Researcher: The target is an ASCH domain-containing protein with this sequence: MREPFASMIVRGEKKWEIRKTNTNIRGEVIILSQGYALGKAKLADVLGPFTVEELLEFKDYHRADEDFLRSYSGGKKLYAWVFEEPEEFEKKVRVKIPRGAQVWVKID

The starting binder is a nanobody, numbered sequentially along its chain: QLQLVESGGGLVQAGGSMRLSCAASRNINNDYMGWHRQAPGKQRELVAKILKDWTYYADSVKGRFTISRDNTKNTVYLQMNSLKVEDTAVYYCAARELGTGDEYWGQGTQVTVSS

The two are predicted to dock like this:
Amino acid sequence: MREPFASMIVRGEKKWEIRKTNTNIRGEVIILSQGYALGKAKLADVLGPFTVEELLEFKDYHRADEDFLRSYSGGKKLYAWVFEEPEEFEKKVRVKIPRGAQVWVKID
Amino acid sequence: QLQLVESGGGLVQAGGSMRLSCAASRNINNDYMGWHRQAPGKQRELVAKILKDWTYYADSVKGRFTISRDNTKNTVYLQMNSLKVEDTAVYYCAARELGTGDEYWGQGTQVTVSS
Repeated sequence: MREPFASMIVRGEKKWEIRKTNTNIRGEVIILSQGYALGKAKLADVLGPFTVEELLEFKDYHRADEDFLRSYSGGKKLYAWVFEEPEEFEKKVRVKIPRGAQVWVKID
Repeated sequence: QLQLVESGGGLVQAGGSMRLSCAASRNINNDYMGWHRQAPGKQRELVAKILKDWTYYADSVKGRFTISRDNTKNTVYLQMNSLKVEDTAVYYCAARELGTGDEYWGQGTQVTVSS
């Protein structure tokens, strides 16, 4: 489970979500964790690829520690998904994202 | 290929300011750009890095140095304020091309801070 990371994104406490993959998706997305929509944010950019050593220089933006990054990466390079304009929902919303719905990002 | 040329170094009194420039031979919008320095007899150390609008600073320079860039001029800057004698070093511009991982280094520019 990636709490508090998903909550940090929608609260603006964390701007970068570290992922193993790139994406071309941009614009408003719903931030989803454990089947609940926590809020929304703009996926503004994807940076990378990075080594773990390079990401440690940007820890203030992604808030992940070295042990997590090394375990998560499995020796592969990583990408930073950059979120802007966060908005936390007042209440978590149980969601099932149907085909054709808003773009969503699962942070777990 | 990418060529990096530093300029702006020289002699400055402690407490003073100086701005270094690094001219790149091509667009650097997607390059992970940085400044490193090497004092005599010491290992080269990271000073600051910039990727697009995202920056990193070594603790020894936070609050005193600012890295920035102007993509229309393919140039990266290091504004150095409140300079100290321990900032004396050769300053190198460096780039890492995202996607390829290729690294490029400039020839360096001397900064000397006198008391």

Every structure and binding outcome here is computed, and none is measured.

In the first round, does changing the binder's leucine 51 to isoleucine and leucine 98 to glycine strengthen or weaken the complex?

Modeller: It is predicted to strengthen it. In CDR2, Ile51 keeps leucine's contacts with target Leu47 and Phe50 and adds Phe58, so its branching may suit this hydrophobic patch. In CDR3, Leu98 lay against target Gly48, while Gly98 only grazes Pro49. Binder Tyr32 also moves from target Glu54, Glu57 and Phe58 to Gly48 and Phe50. Neither swap can be credited alone, and both enter the parent, the best design so far.

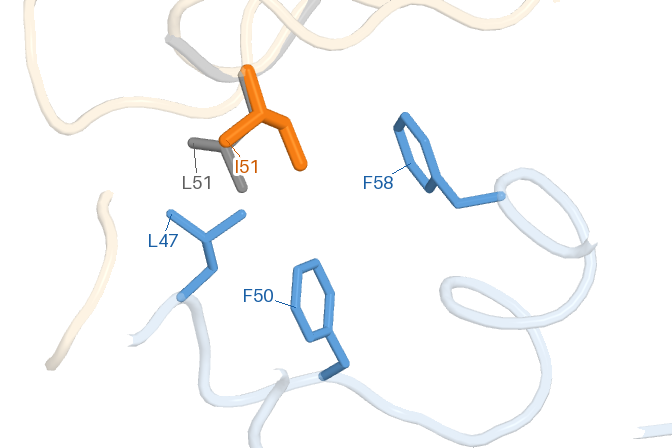
Leucine 51 to isoleucine beside target Leu47, Phe50 and Phe58, with the old side chain gray, the new one orange and target residues blue. The close-ups each come from a single predicted structure, whose polar contacts are dashed; only those that persist from model to model count as bonds in the text.

Researcher: How does tyrosine 32 to isoleucine fare against the parent?

Modeller: It fares better in the predictions and is carried forward. This CDR1 position gives up a hydrogen bond to the backbone of target Gly48, stays against Phe50 and now meets Glu54. A compact hydrophobic side chain may fit here more easily than a ring.

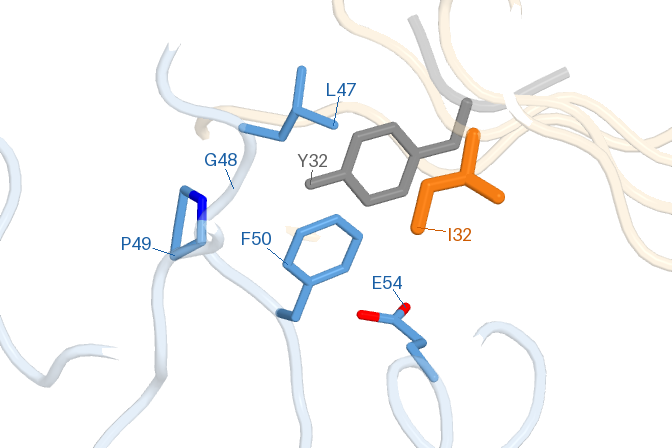
Tyrosine 32 to isoleucine near target Gly48, Phe50 and Glu54.

Researcher: Imagine the parent with lysine 49 to glycine, threonine 55 to valine and tyrosine 56 to methionine. How would its affinity compare?

Modeller: Predicted affinity is lower, so the parent stays. All three lie in CDR2. Val55 retains the backbone hydrogen bond to target Tyr61, and Met56 still rests on target Glu57 and Phe58. Gly49 loses lysine's salt bridge to target Glu57, a plausible cost that this round does not isolate.

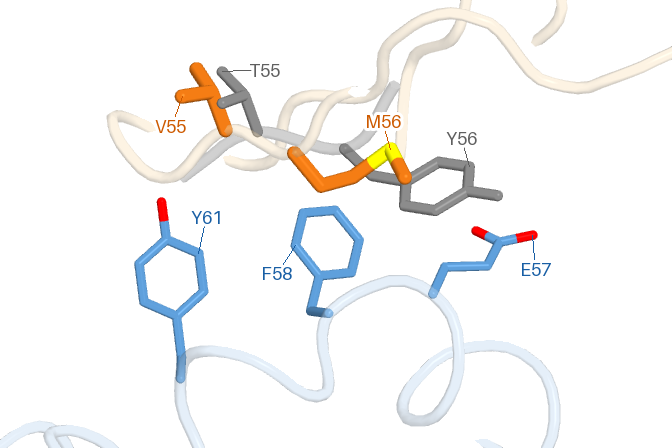
Tyrosine 56 to methionine and threonine 55 to valine with target Glu57, Phe58 and Tyr61.

Researcher: Do isoleucine 51 to tryptophan, arginine 96 to alanine and glycine 98 to isoleucine bring stronger binding?

Modeller: No, predicted binding weakens greatly. There is no reliable pose to read new contacts from. Tryptophan may crowd the patch Ile51 occupies, and alanine cannot reproduce the salt bridge from Arg96, in CDR3, to target Glu54.

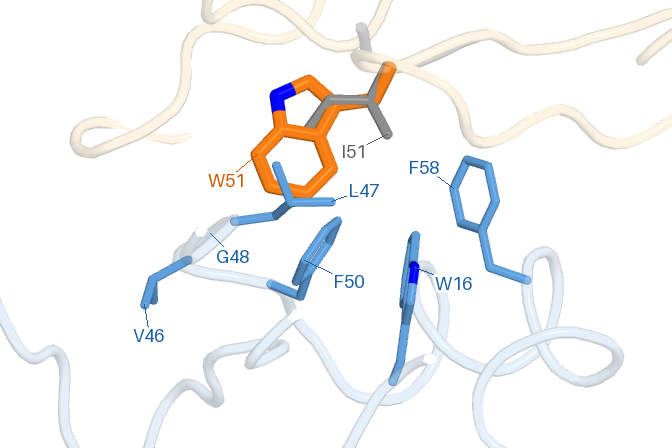
Isoleucine 51 to tryptophan, laid onto the parent's pose, near target Leu47, Phe50 and Phe58.

Researcher: Would tyrosine 56 to alanine with arginine 96 to tryptophan be a gain or a loss?

Modeller: A large predicted loss. Ala56 still touches target Phe58 but no longer Glu57. Trp96 only brushes target Glu54, losing both arginine's salt bridge and its hydrogen bond to the backbone of target Pro49. Either swap could contribute.

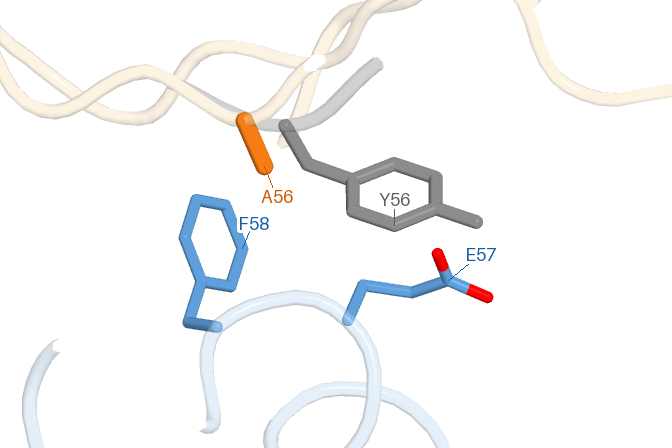
Tyrosine 56 to alanine beside target Glu57 and Phe58.

Researcher: Do isoleucine 32 to leucine, isoleucine 51 to asparagine and lysine 52 to alanine strengthen or weaken the complex?

Modeller: They weaken the modelled complex severely, leaving its arrangement uncertain. Asparagine brings a polar amide to a hydrophobic patch, and alanine removes the charge that Lys52, in CDR2, pairs with target Asp45. Both are only possible explanations.

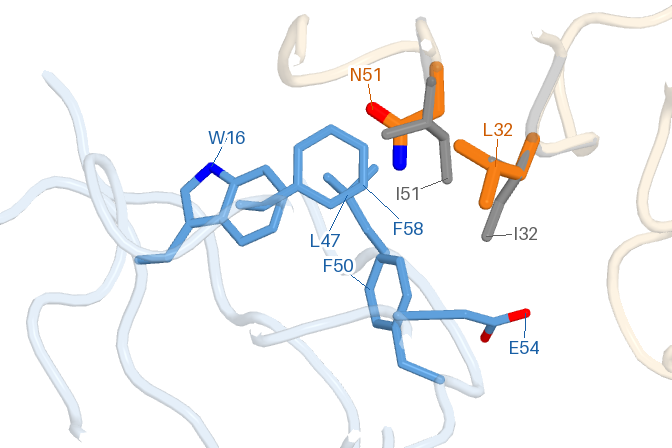
Isoleucine 51 to asparagine and isoleucine 32 to leucine, laid onto the parent's pose, near target Leu47, Phe50 and Phe58.

Researcher: How does arginine 96 to glutamate fare on its own?

Modeller: Far worse than the parent, by prediction. The salt bridge to target Glu54 gives way to two neighbouring negative charges, and the hydrogen bond to target Pro49 goes. Binder Leu46 and Tyr56 also lose touch with target Glu57 and Phe58, respectively. This lone swap suggests that an acid is repelled here.

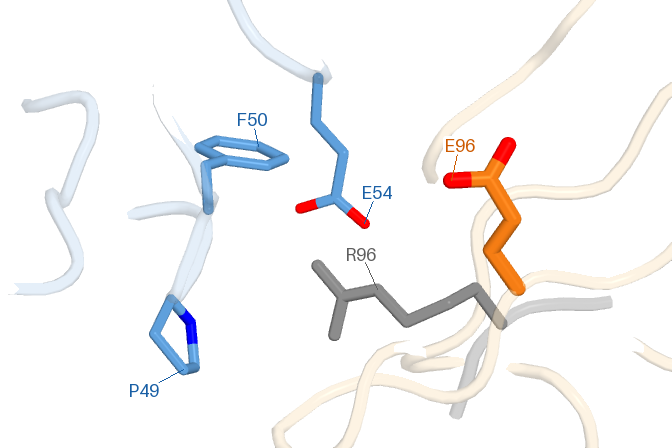
Arginine 96 to glutamate with target Pro49, Phe50 and Glu54.

Researcher: Suppose a variant differs only by isoleucine 32 to histidine and lysine 52 to glutamate. How would its affinity compare?

Modeller: Its computed affinity is much lower. His32 adds hydrogen bonds to target Glu54 and the Pro49 backbone, but Glu52 finds no stable partner where lysine held target Asp45 and Leu47. The binder shifts, and its Ile51 leaves target Leu47 and Phe58. Charge reversal near Asp45 may outweigh the added bonds.

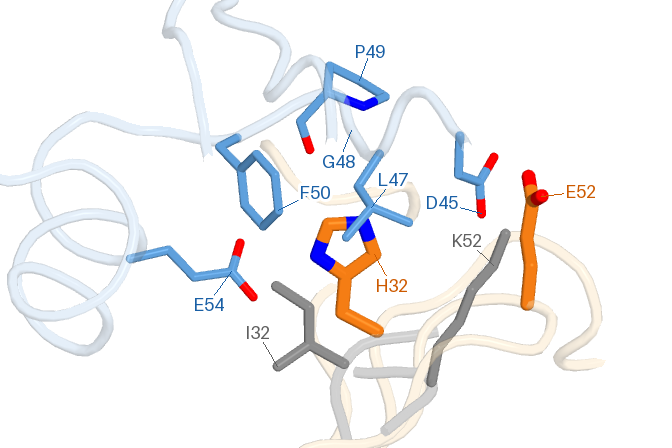
Isoleucine 32 to histidine and lysine 52 to glutamate near target Asp45, Leu47, Pro49 and Glu54.

Researcher: Do tryptophan 54 to valine, arginine 96 to lysine and glycine 98 to leucine make binding stronger?

Modeller: No, it is expected to be far weaker, and no dependable pose emerges. The parent's Trp54, in CDR2, spans target Lys15, Trp16, Leu47, Tyr61 and Val82, a surface valine is probably too small to cover. Keeping a positive charge at binder position 96 does not rescue this combination.

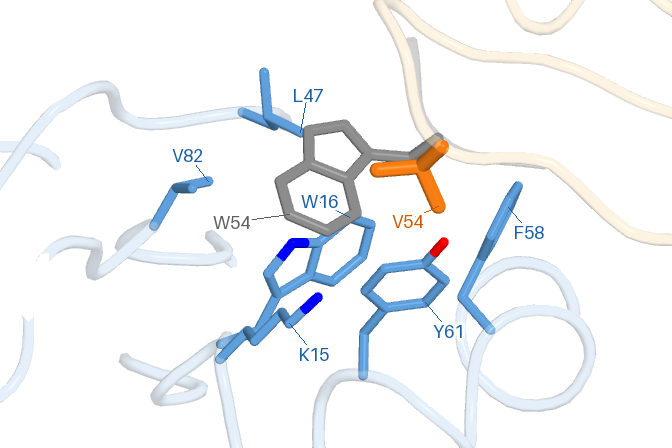
Tryptophan 54 to valine among target Lys15, Trp16, Leu47, Tyr61 and Val82.

Researcher: Is lysine 52 to arginine with tyrosine 56 to glutamate a gain or a loss?

Modeller: A heavy loss in the prediction, with no trustworthy placement of the binder. Arg52 preserves the charge facing target Asp45, whereas Glu56 replaces a ring with an acid beside target Glu57. Repulsion there is plausible but unconfirmed.

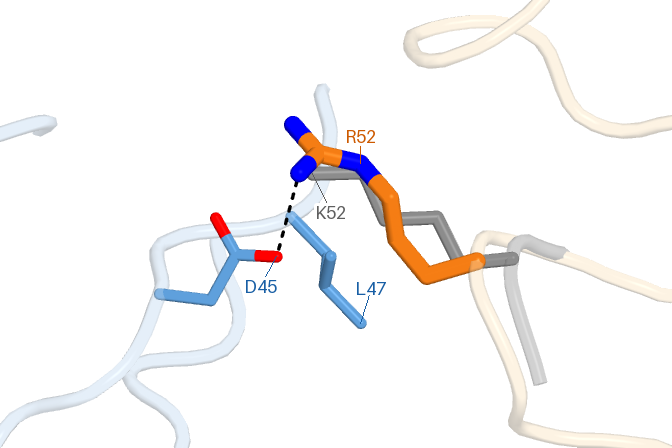
Lysine 52 to arginine beside target Asp45 and Leu47.

Researcher: Do isoleucine 32 to valine and tyrosine 56 to leucine strengthen or weaken the complex?

Modeller: They are predicted to weaken it greatly. The shorter Val32 hardly reaches target Phe50 and loses Glu54. Leu56 keeps tyrosine's partners, target Glu57 and Phe58, though binder Leu46 loses Glu57. Looser packing may matter, even with both new residues hydrophobic.

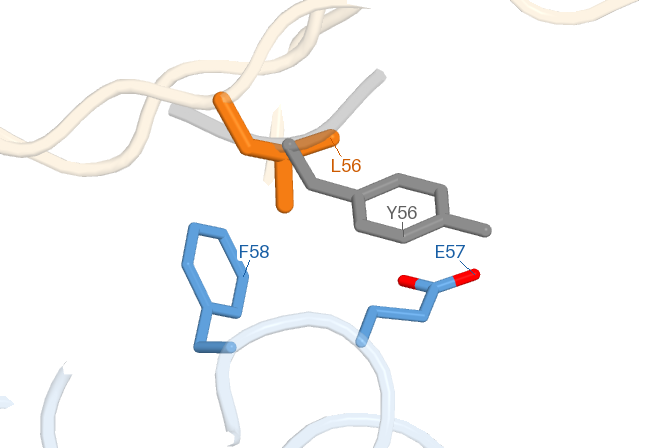
Tyrosine 56 to leucine with target Glu57 and Phe58.

Researcher: How does a variant with lysine 52 to arginine, threonine 55 to isoleucine and tyrosine 56 to asparagine fare?

Modeller: Much worse than the parent, as modelled. Yet Arg52 keeps the salt bridge to target Asp45, Ile55 keeps the backbone bond to target Tyr61, and Asn56 adds a hydrogen bond to the backbone of target Glu57. Binder Leu46 loses Glu57, but the contacts do not explain so large a drop.

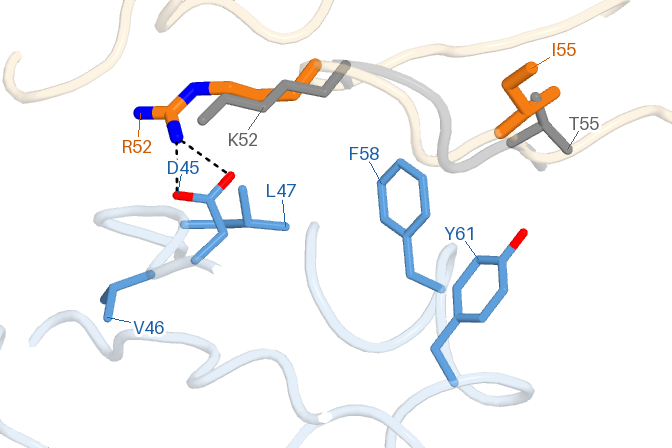
Lysine 52 to arginine and threonine 55 to isoleucine near target Asp45, Leu47 and Tyr61.

Researcher: Picture the parent with isoleucine 32 to valine, lysine 49 to tyrosine and threonine 55 to isoleucine. Where would its affinity stand?

Modeller: Far lower, by prediction, and the pose is too uncertain to interpret. Tyrosine cannot form lysine's salt bridge to target Glu57, and valine may again fall short of target Phe50.

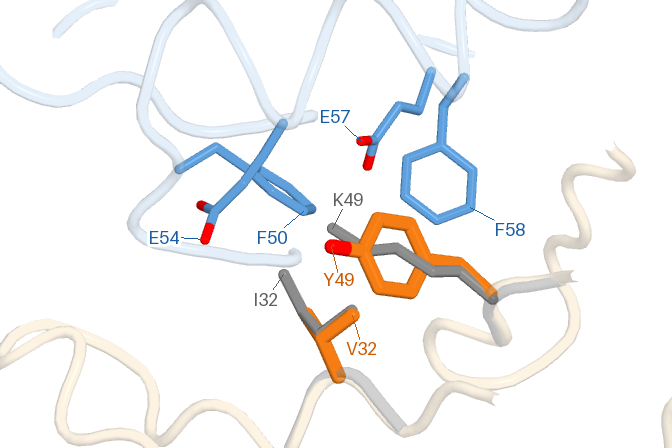
Lysine 49 to tyrosine and isoleucine 32 to valine, laid onto the parent's pose, near target Phe50, Glu54 and Glu57.

Researcher: Do isoleucine 32 to leucine, lysine 49 to isoleucine and arginine 96 to tyrosine bring stronger binding?

Modeller: No, computed binding weakens sharply, without a convincing pose. The positive partners of target Glu54 and Glu57 are both removed, which probably hurts. Leucine's own effect is unknown.

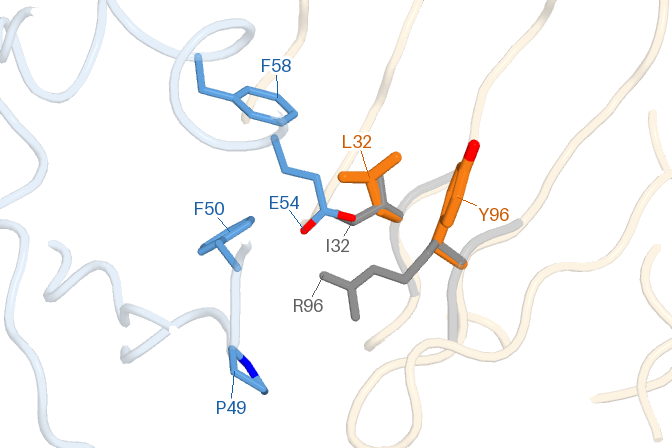
Arginine 96 to tyrosine and isoleucine 32 to leucine, laid onto the parent's pose, near target Pro49, Phe50 and Glu54.

Researcher: Would lysine 49 to asparagine with arginine 96 to methionine be a gain or a loss?

Modeller: A large predicted loss, so the parent is still the one from the second round. The new contacts cannot be assigned, but the same two charges disappear while binder Ile32 stays, supporting the idea that this acidic target helix prefers positive partners.

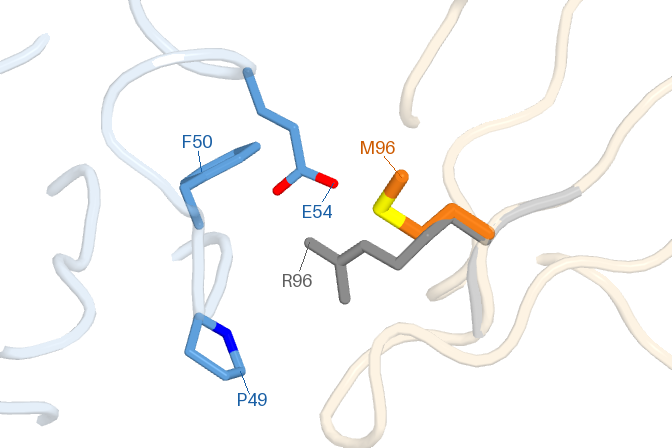
Arginine 96 to methionine, laid onto the parent's pose, with target Pro49, Phe50 and Glu54.

Researcher: Do tryptophan 54 to phenylalanine, threonine 55 to arginine and tyrosine 56 to histidine strengthen or weaken the complex?

Modeller: They strengthen the predicted complex, and all three enter the parent. Phe54 trades target Lys15 for Phe58 while keeping tryptophan's other partners. Arg55 retains the backbone bond to target Tyr61. His56 stays against target Glu57 and Phe58 and adds a hydrogen bond to the Glu57 backbone, while binder Leu46 loses Glu57. The smaller rings may fit more snugly, but no swap is isolated, and Asn56 made the same bond in a much poorer variant.

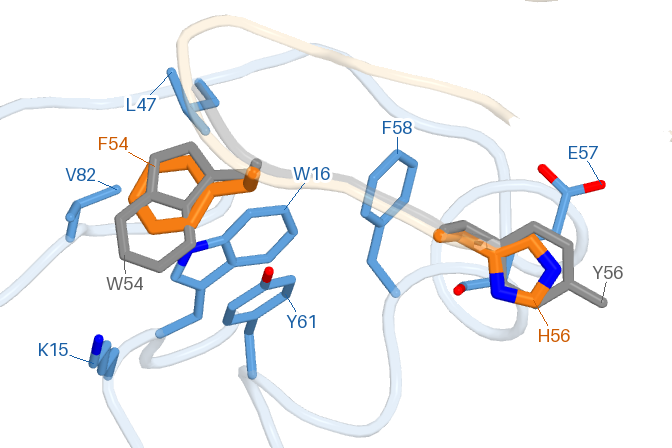
Tryptophan 54 to phenylalanine and tyrosine 56 to histidine among target Trp16, Glu57, Phe58 and Tyr61.

Researcher: How does histidine 56 to arginine fare against this parent?

Modeller: It is predicted to fare far worse, so histidine stays. Arg56 keeps the backbone bond and packing with target Glu57, but both it and binder Phe54 lose target Phe58. Binder Ile32 picks up Phe58 and Ile51 gains target Trp16, apparently without compensating. A ring seems more useful here than a positive charge.

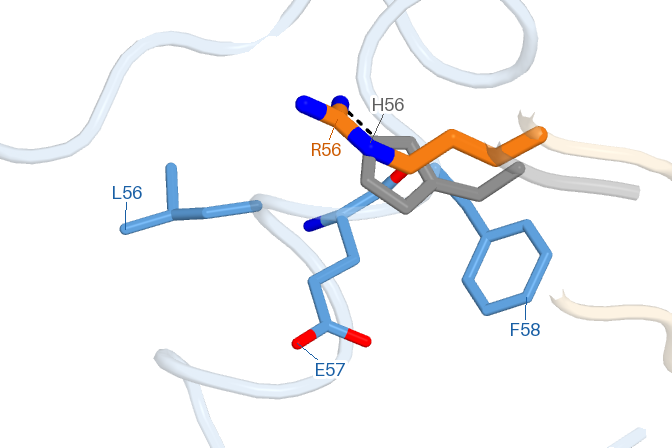
Histidine 56 to arginine beside target Leu56, Glu57 and Phe58.

Researcher: Which design ranks highest overall?

Modeller: The one from round sixteen, predicted to bind far better than the start, with a moderately confident interface: QLQLVESGGGLVQAGGSMRLSCAASRNINNDIMGWHRQAPGKQRELVAKIIKDFRHYADSVKGRFTISRDNTKNTVYLQMNSLKVEDTAVYYCAAREGGTGDEYWGQGTQVTVSS

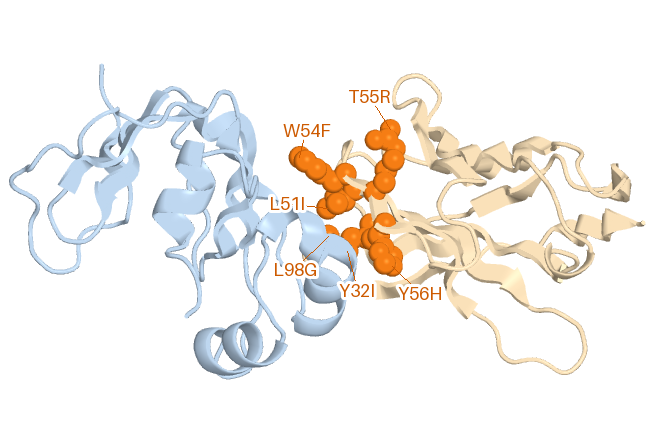
The whole final complex, with the target pale blue, the binder pale orange and side chains that differ from the start as orange spheres.

Researcher: What does this target want from a binder?

Modeller: The predictions favor hydrophobic packing flanked by positive charges, mostly from CDR2. Binder Ile32 and Ile51 cover target Phe50, with Ile51 also reaching Leu47 and Phe58. An aromatic residue at binder position 54 spans target Trp16, Leu47, Tyr61 and Val82, and histidine or tyrosine at 56 lies against target Glu57 and Phe58. Binder Lys49, Lys52 and Arg96 pair with target Glu57, Asp45 and Glu54, respectively, although Arg96 also sits near the like charge of target Lys77. Binder position 55 keeps its backbone bond with varied side chains, and glycine suffices at 98.

The clearest things to avoid in the binder are glutamate at 96 and arginine at 56, each tested alone. Combined swaps also argue, less directly, against removing the salt bridges, placing acids at 52 or 56, shrinking 54 to valine, or replacing either isoleucine.